# Side-chain changes in a minibinder for a HEAT repeat protein

The target is a HEAT repeat domain-containing protein from *Emergencia timonensis*.

Target sequence: MSLQRLKKLCRDDDYYVRYFAIQSFCDVFTRIHGQTAEAKQILITFLQKLIIEEEAGLVRLAIYKGLFLCGDSDASAKIVSLLVDAMKKNDNRFISPALNILCEMTDILPNDLRKQVEFYMGEI

Starting binder sequence: SSLEELLLQKSAFNLLIALYGLFGKEKAKAFFAENPDILEAAKAFFEAVEEEKGEDFSEEEIEIIEEFKDEEYEEAYNAVIND

Predicted structure:
Amino acid sequence: MSLQRLKKLCRDDDYYVRYFAIQSFCDVFTRIHGQTAEAKQILITFLQKLIIEEEAGLVRLAIYKGLFLCGDSDASAKIVSLLVDAMKKNDNRFISPALNILCEMTDILPNDLRKQVEFYMGEI
Amino acid sequence: SSLEELLLQKSAFNLLIALYGLFGKEKAKAFFAENPDILEAAKAFFEAVEEEKGEDFSEEEIEIIEEFKDEEYEEAYNAVIND
């Protein structure tokens, strides 16, 4: 398996495959090329192209997680908004994965957003 | 590089475990039958970590890997014999 193969899976027909592939690609890419501004910008460009085409909310969460980790300051608010929308719709397919992503990010969220996540974690 | 290869093998292993848990046995097997390169990378990661002293895998992860050993053996064996 190659990095290009993993990148191709980010556009697979199955949304679970895209969900895991995006997270894996971002992780492997940053571990190989480092946490440099140049590497982060390459990832931002790639993820911004993916978000334009992506319709599955779960996959959009994974893309926004990647964007946030690359320093996109608007991405964290998008993630919280997606969780709130999933909870309003009572969409259990979304709620558990969205909470798992936000739990991984809780310590790195802005304080106001972290408090919102902790509040919704308490509601569940 | 060997670091890149190991990281990609780890990603393949995590994908195998995640998709098996989400798809269940039959759909996961169908996916990896069409993607044998990912399955081989996942097995290579399991073998490499198993050789590095200490057991880092859960019983569930071991059972999942075992489900794919016999199927791949039969496919490779049949391909050789039928050629």

All structures and binding effects described here are computed predictions, and none has been measured in an experiment.

## 1. p.Leu7Ala

The starting binder serves as the reference, the design against which a variant is compared. In its first helix, Leu7 rests against target Val28 and Arg31, and p.Leu7Ala cuts that side chain to a methyl group.

The change is predicted to diminish binding greatly and is dropped. No reliable bound arrangement emerges, so new contacts cannot be read. Alanine is probably too short to cover the valine and the nonpolar stem of the arginine.

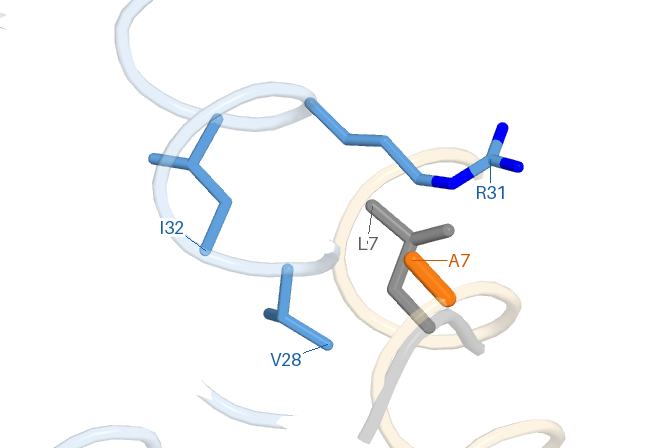
Binder change p.Leu7Ala, with the old side chain in gray, the new one in orange, and target Val28, Arg31 and Ile32 in blue. In every panel, a dashed line is a polar contact in that particular model; the text goes by what most predictions agree on, which may be fewer bonds.

## 2. p.Leu7Ile

The change p.Leu7Ile keeps the size of the binder side chain touching target Val28 and Arg31, but moves its branch closer to the backbone.

This is predicted to impair binding, and the reference stands. Ile7 reaches both partners as well as target Ile32, while binder Ile38 loses its contact with target Leu9. The different shape may shift the binder enough to loosen packing elsewhere.

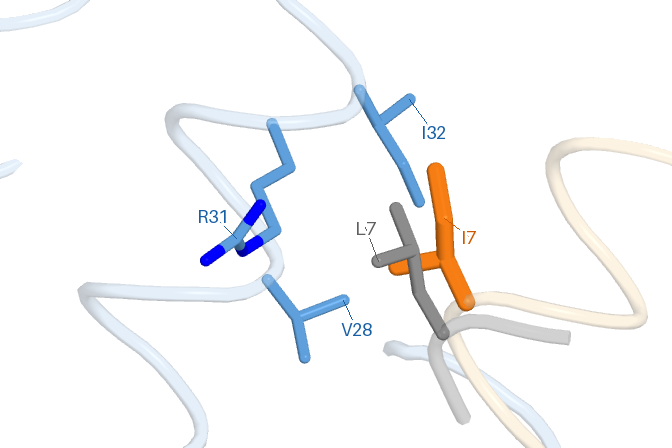
Binder change p.Leu7Ile beside target Val28, Arg31 and Ile32.

## 3. p.Leu7Trp + p.Asn35Val

Here tryptophan replaces binder Leu7, next to target Val28 and Arg31. Valine also replaces binder Asn35, a loop residue that hydrogen-bonds to target Arg5.

Together the changes are predicted to impair binding severely, and neither is kept. The binder's placement is uncertain. The bulky ring may crowd its site, and a valine side chain cannot hydrogen-bond, but this variant does not separate those effects.

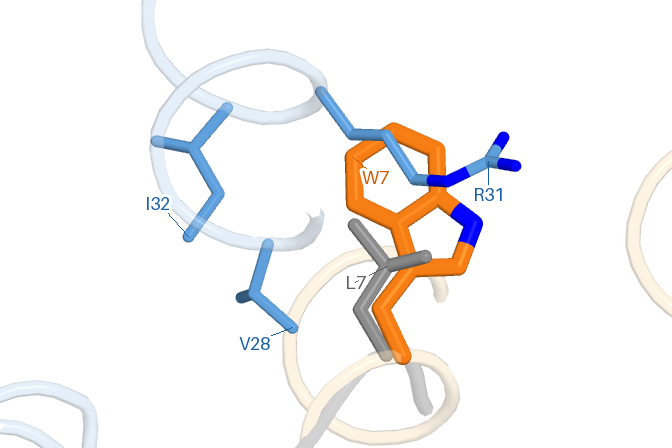
Binder change p.Leu7Trp with target Val28, Arg31 and Ile32.

## 4. p.Phe23Val

Farther along the first helix, binder Phe23 lies against target Asp14 and Tyr16. The change p.Phe23Val exchanges its ring for a short, branched group.

Valine is predicted to diminish binding sharply, so the reference stays. With no dependable model of the complex, the reason is a guess: valine may lack the reach to meet the tyrosine, and it is also less suited to a helix.

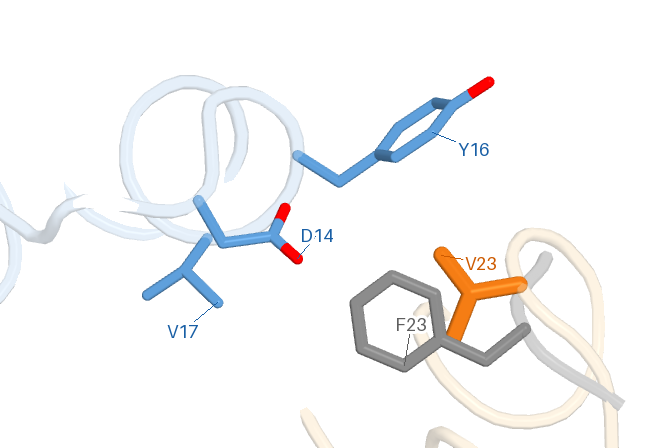
Target Asp14, Tyr16 and Val17 around binder change p.Phe23Val.

## 5. p.Leu7Tyr + p.Ser11Leu

This variant enlarges two binder residues a helical turn apart. Leu7 contacts target Val28 and Arg31, while Ser11 only grazes target Met1, Leu6, Ser24 and Val28.

The pair is predicted to impair binding greatly and is set aside. No trustworthy docking results. Added bulk on this face could hold the helix away from the target, though either change might be responsible.

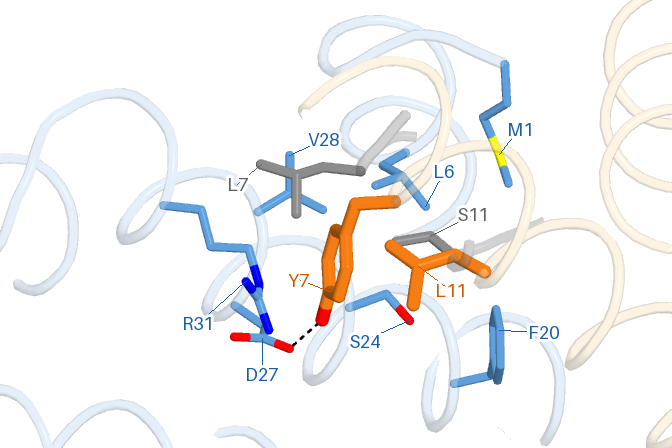
Binder changes p.Leu7Tyr + p.Ser11Leu among target Met1, Leu6, Phe20, Ser24, Asp27, Val28 and Arg31.

## 6. p.Leu8Phe

Binder Leu8 nestles against target Ser2, Leu3 and Val28. With p.Leu8Phe, the position stays hydrophobic and becomes aromatic.

The ring is predicted to diminish binding strongly, and Leu8 remains. The complex is too uncertain to interpret, but a broad, rigid ring may fit poorly where leucine's branched tip sits.

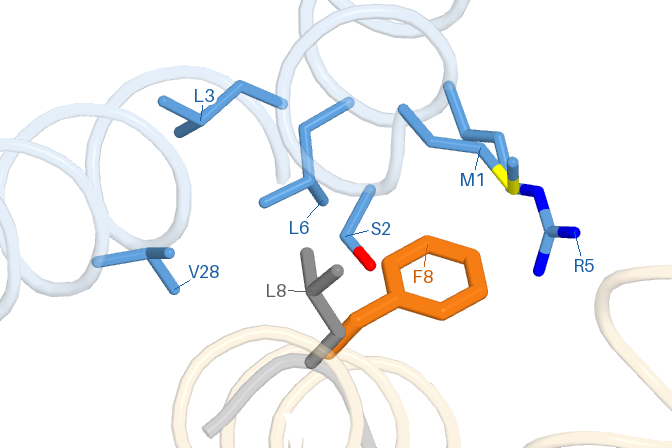
Binder change p.Leu8Phe near target Met1, Ser2, Leu3, Arg5, Leu6 and Val28.

## 7. p.Asp37Asn

In the binder's third helix, Asp37 forms a salt bridge with target Arg5. The change p.Asp37Asn removes the negative charge while nearly preserving the shape.

It is predicted to impair binding and is not retained. Asn37 only brushes target Met1 and Arg5. Binder Glu67 gains a salt bridge to target Arg31, but binder Ala12, Leu19 and Leu22 lose packing against target Met1, Val17 and Phe20, respectively. The original charge pair probably helps seat the wider interface.

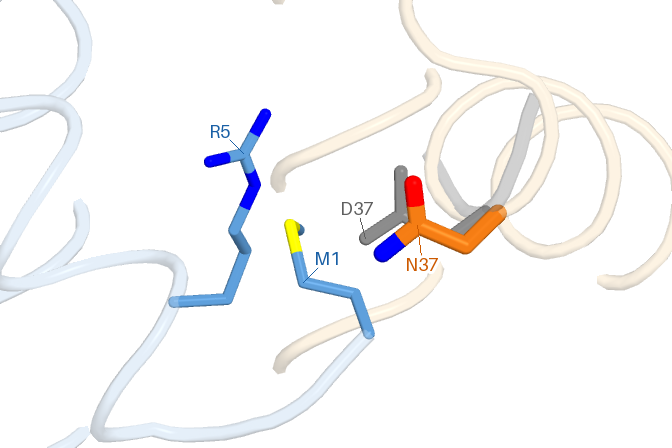
Binder change p.Asp37Asn facing target Met1 and Arg5.

## 8. p.Ile38Gln

Binder Ile38 sits against target Met1 and Leu9, and p.Ile38Gln gives it a longer side chain ending in a polar amide.

Glutamine is predicted to diminish binding severely, leaving the reference unchanged. The binder finds no convincing placement. A likely cost is that the amide must give up hydrogen bonds to water, which these nonpolar side chains cannot replace.

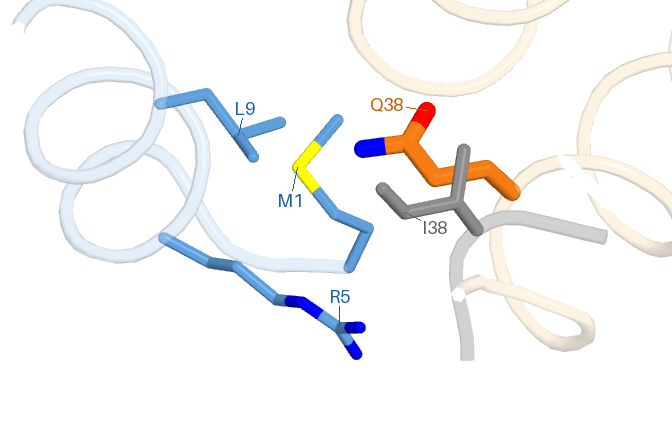
Binder change p.Ile38Gln with target Met1, Arg5 and Leu9.

## 9. p.Leu7Val

At the contact with target Val28 and Arg31, p.Leu7Val makes the binder side chain one carbon smaller and branches it next to the backbone.

This change is predicted to impair binding greatly and is discarded. Its contacts cannot be assigned with confidence. Valine branches like isoleucine yet fares worse, which suggests that reach matters here along with shape.

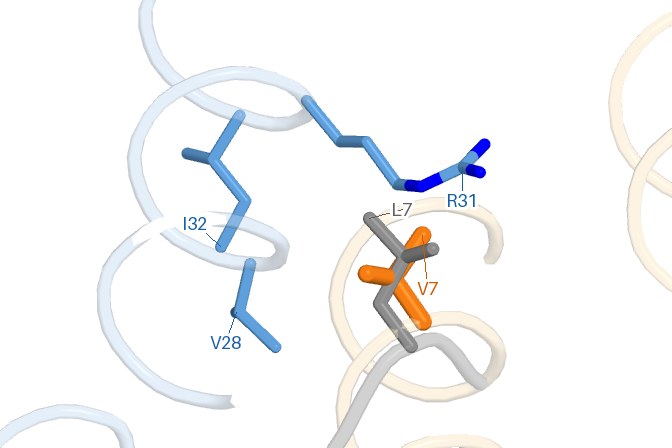
Target Val28, Arg31 and Ile32 beside binder change p.Leu7Val.

## 10. p.Asn35Pro

The change p.Asn35Pro puts proline into the binder loop, replacing the asparagine that hydrogen-bonds to target Arg5.

Proline is predicted to diminish binding sharply, so Asn35 stays. No reliable complex is obtained. Proline lacks the side-chain amide and also restricts the backbone, so the cause could be a lost hydrogen bond, a distorted loop or both.

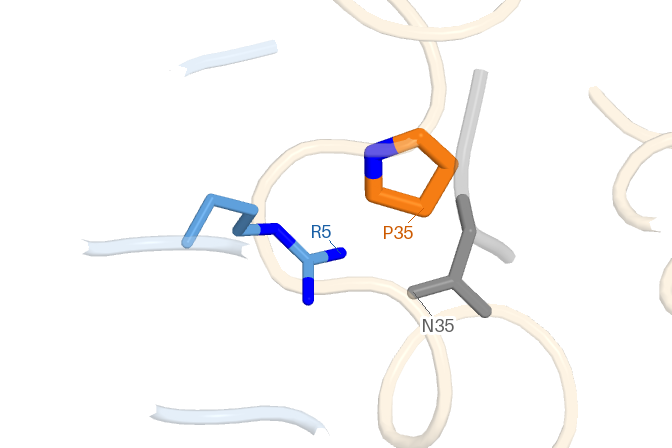
Binder change p.Asn35Pro near target Arg5, with the variant overlaid on the earlier design's pose.

## 11. p.Glu4Asp + p.Leu8Phe

Binder Glu4, which leans on target Ile32, is shortened with its charge intact. Binder Leu8, next to target Ser2, Leu3 and Val28, becomes phenylalanine.

The combination is predicted to impair binding severely and is dropped. Its bound geometry is unresolved. Since p.Leu8Phe alone carries a large predicted penalty, this variant says little about aspartate at position 4.

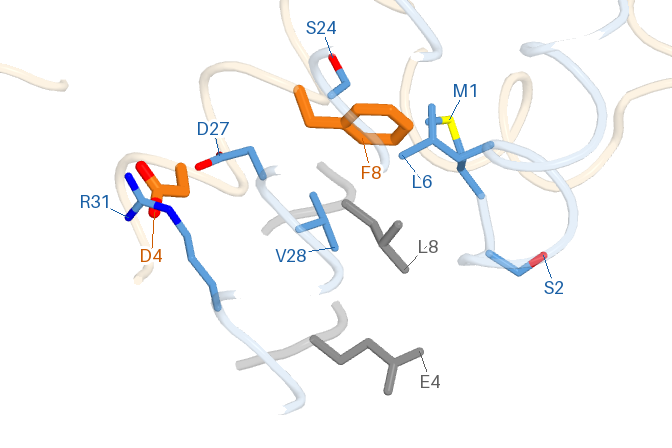
Binder changes p.Glu4Asp + p.Leu8Phe overlaid on the earlier design's pose, with target Met1, Ser2, Leu6, Ser24, Asp27, Val28 and Arg31.

## 12. p.Ile38Met

With p.Ile38Met, an unbranched, flexible, nonpolar side chain replaces the binder isoleucine touching target Met1 and Leu9.

Methionine is predicted to diminish binding greatly, and the reference holds. There is no dependable structure to inspect. Taken with the glutamine result, this suggests that the site needs a compact, branched shape as well as nonpolar character.

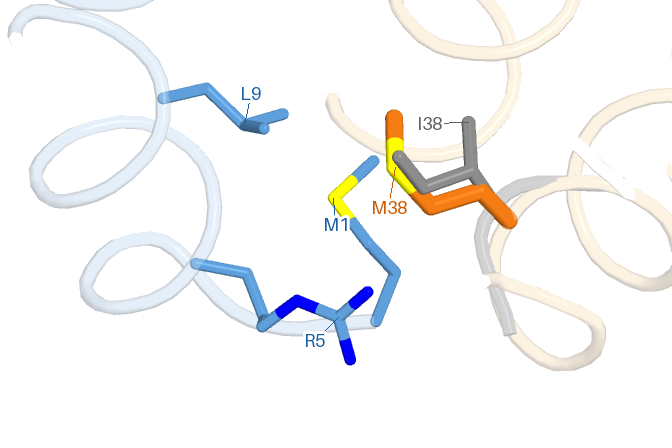
Target Met1, Arg5 and Leu9 around binder change p.Ile38Met.

## 13. p.Ser11Ala

Binder Ser11 makes glancing contact with target Met1, Leu6, Ser24 and Val28. The change p.Ser11Ala removes its hydroxyl group.

This is predicted to improve binding, and the variant becomes the reference. Ala11 lightly touches target Met1, Leu6 and Ser24, so the contacts alone do not explain the gain. Alanine favors helices more than serine does, and it may also avoid the cost of placing a hydroxyl in largely nonpolar surroundings.

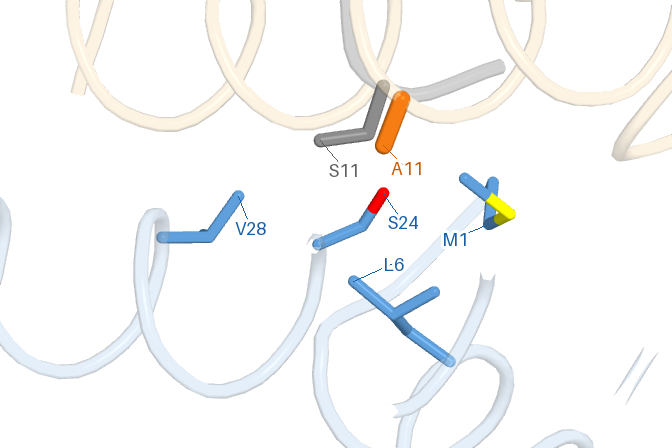
Binder change p.Ser11Ala among target Met1, Leu6, Ser24 and Val28.

## 14. p.Glu4Met + p.Ala41Leu

In the binder carrying Ala11, methionine replaces Glu4, which contacts target Ile32. Leucine replaces binder Ala41, a third-helix residue that just reaches target Met1.

These changes are predicted to impair binding strongly, and neither goes forward. The binder cannot be placed reliably. Leucine may overfill a narrow space, or the glutamate's charge may matter, but the two effects cannot be told apart.

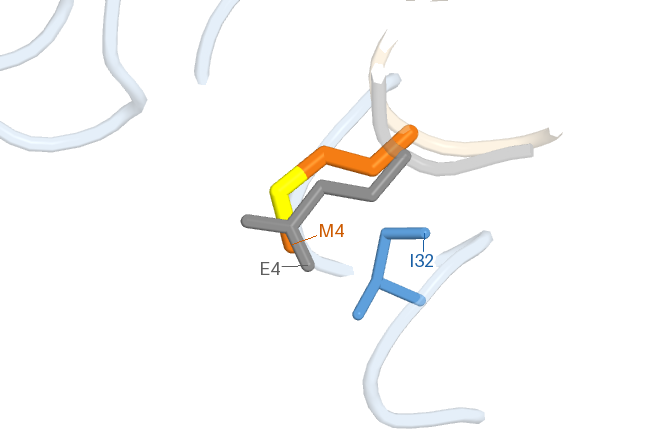
Binder change p.Glu4Met next to target Ile32.

## 15. p.Leu8Phe

The change p.Leu8Phe now enters the reference containing Ala11, again replacing the binder leucine that meets target Ser2, Leu3 and Val28.

Once more it is predicted to diminish binding greatly and is rejected. This time the contacts can be read: Phe8 lies against target Ser2, Arg5 and Leu6. Binder Leu3 gains contact with target Ile32, while binder Glu4 meets target Ser2 and hydrogen-bonds to the backbone of target Leu3. However, binder Leu19, Phe23 and Ile38 lose packing against target Val17, Asp14 and Met1, respectively. The ring seems to reposition the binder, favoring one end of the helix at the expense of the rest.

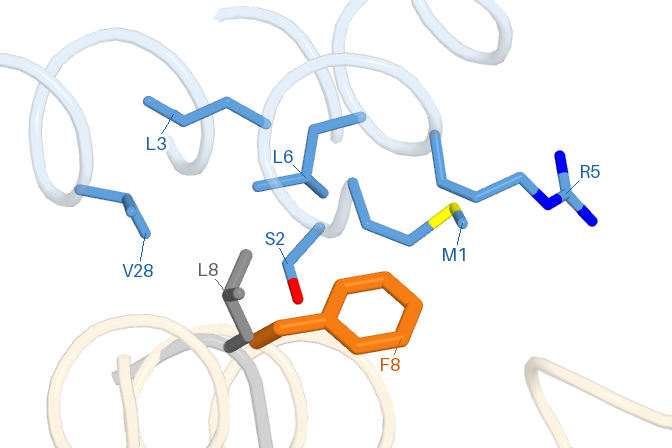
Target Met1, Ser2, Leu3, Arg5, Leu6 and Val28 around binder change p.Leu8Phe.

## 16. p.Leu8Glu

The change p.Leu8Glu introduces a negative charge where binder Leu8 contacts target Ser2, Leu3 and Val28.

Glutamate is predicted to impair binding severely, so leucine is retained. No credible bound arrangement is found. Burying a carboxylate beside nonpolar side chains is probably too costly.

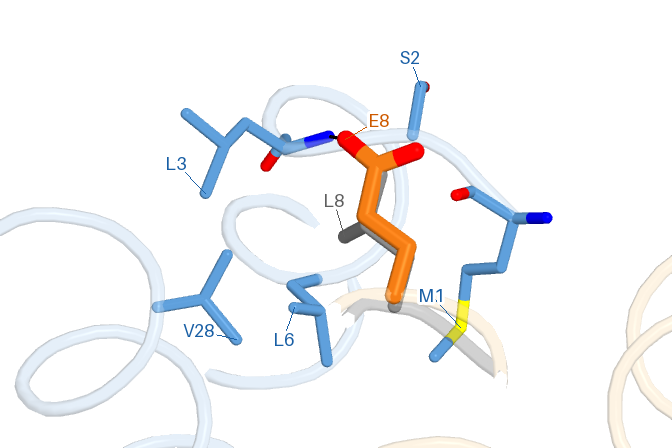
Binder change p.Leu8Glu with target Met1, Ser2, Leu3, Leu6 and Val28.

## 17. p.Ile38Leu

In the current reference, binder Ile38 touches target Met1, Arg5 and Leu9. The change p.Ile38Leu moves its branch point without altering its size.

Leucine is predicted to diminish binding and is not adopted. It keeps target Met1 and Leu9 as partners but loses Arg5. Elsewhere, binder Lys10 no longer sits near the like charge of target Arg31, apparently too little relief to compensate. Isoleucine's particular branching probably fits this patch more closely.

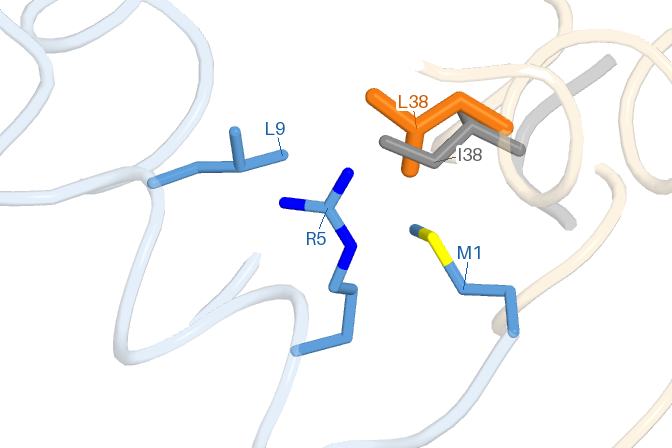
Binder change p.Ile38Leu beside target Met1, Arg5 and Leu9.

## 18. p.Lys10Arg

Binder Lys10, in the first helix, lies close to target Arg31, and both are positively charged. The change p.Lys10Arg keeps the charge but spreads it over a guanidinium group.

Arginine is predicted to boost binding, and it joins Ala11 in the reference. Arg10 forms a salt bridge with target Asp27 while remaining near target Arg31. Its longer reach and broader tip likely provide an attraction that offsets the lingering repulsion.

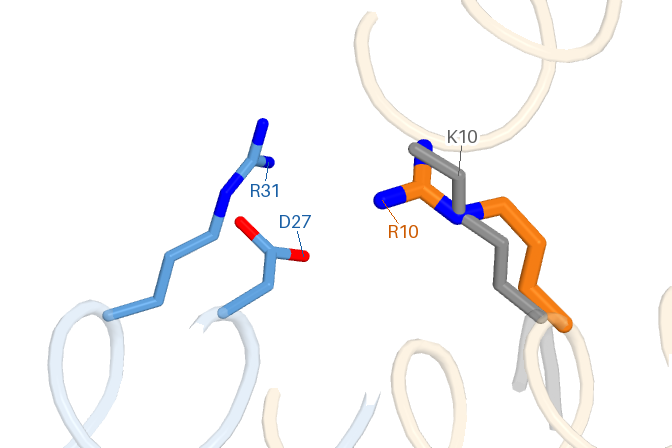
Binder change p.Lys10Arg facing target Asp27 and Arg31.

## 19. p.Ala18Gly + p.Phe23Met

Both changes fall in the binder's first helix. Ala18, which has no persistent target contact in the current reference, becomes glycine. Phe23, against target Asp14 and Tyr16, becomes methionine.

The pair is predicted to improve binding, and both enter the reference. Gly18 skims target Phe20, and Met23 rests on target Tyr16. Binder Leu19 gains packing against target Tyr16 and Phe20, as does binder Leu22 against Phe20. Binder Asp37 loses packing with target Arg5 but keeps its salt bridge. A missing methyl and a long, flexible side chain may let the helix settle closer to the aromatic rings, though neither change can be credited alone.

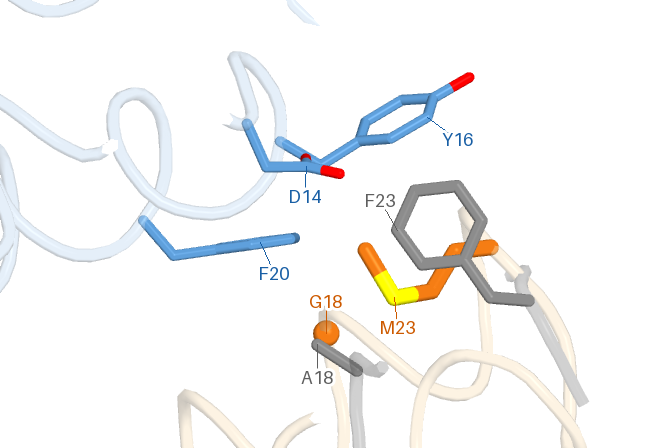
Binder changes p.Ala18Gly + p.Phe23Met with target Asp14, Tyr16 and Phe20.

## The resulting design

The best design overall carries p.Lys10Arg + p.Ser11Ala + p.Ala18Gly + p.Phe23Met. Together these changes are predicted to boost binding greatly over the starting binder, and the interface is modelled with confidence.

Final binder sequence: SSLEELLLQRAAFNLLIGLYGLMGKEKAKAFFAENPDILEAAKAFFEAVEEEKGEDFSEEEIEIIEEFKDEEYEEAYNAVIND

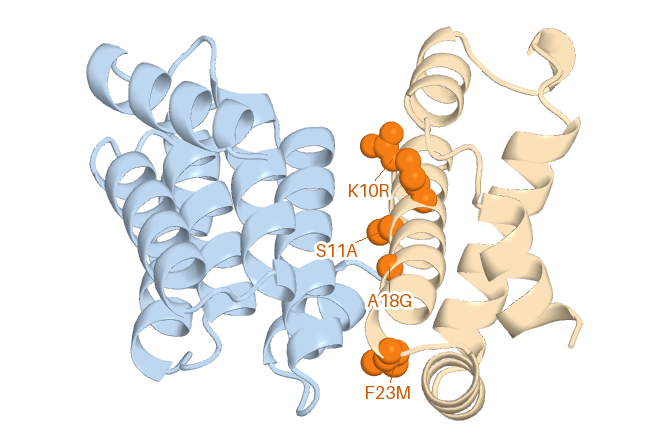
The whole final complex, with the target in pale blue, the binder in pale orange, and side chains that differ from the start as orange spheres.

## What this target wants from a binder

The predictions favor a closely fitted hydrophobic face on the binder's first helix. Leu7 covers target Val28 and Arg31, and Leu8 meets target Ser2 and Val28; leucine outperforms every replacement tried at both sites. Binder Leu15, Leu19, Leu22 and Met23 cover the target patch formed by Tyr16, Val17 and Phe20. Small residues are favored in between: alanine at binder position 11, and glycine at 18 when paired with methionine at 23. From the next helices, binder Phe31 meets target Leu9 and Val17, while position 38 prefers isoleucine against target Met1 and Leu9.

Around this core, the predictions favor complementary polar groups. Target Arg5 takes a hydrogen bond with binder Asn35 and a salt bridge with binder Asp37. Target Asp27 pairs with binder Arg10, and target Arg31 with binder Glu67, although no variant tests that glutamate directly.

On the binder, the predictions argue against shortening or rebranching Leu7, placing phenylalanine or glutamate at position 8, valine at 23 or proline at 35, neutralizing Asp37, and giving position 38 a long, unbranched side chain. They also favor judging the whole interface, since a change that adds contacts nearby can cost packing farther away.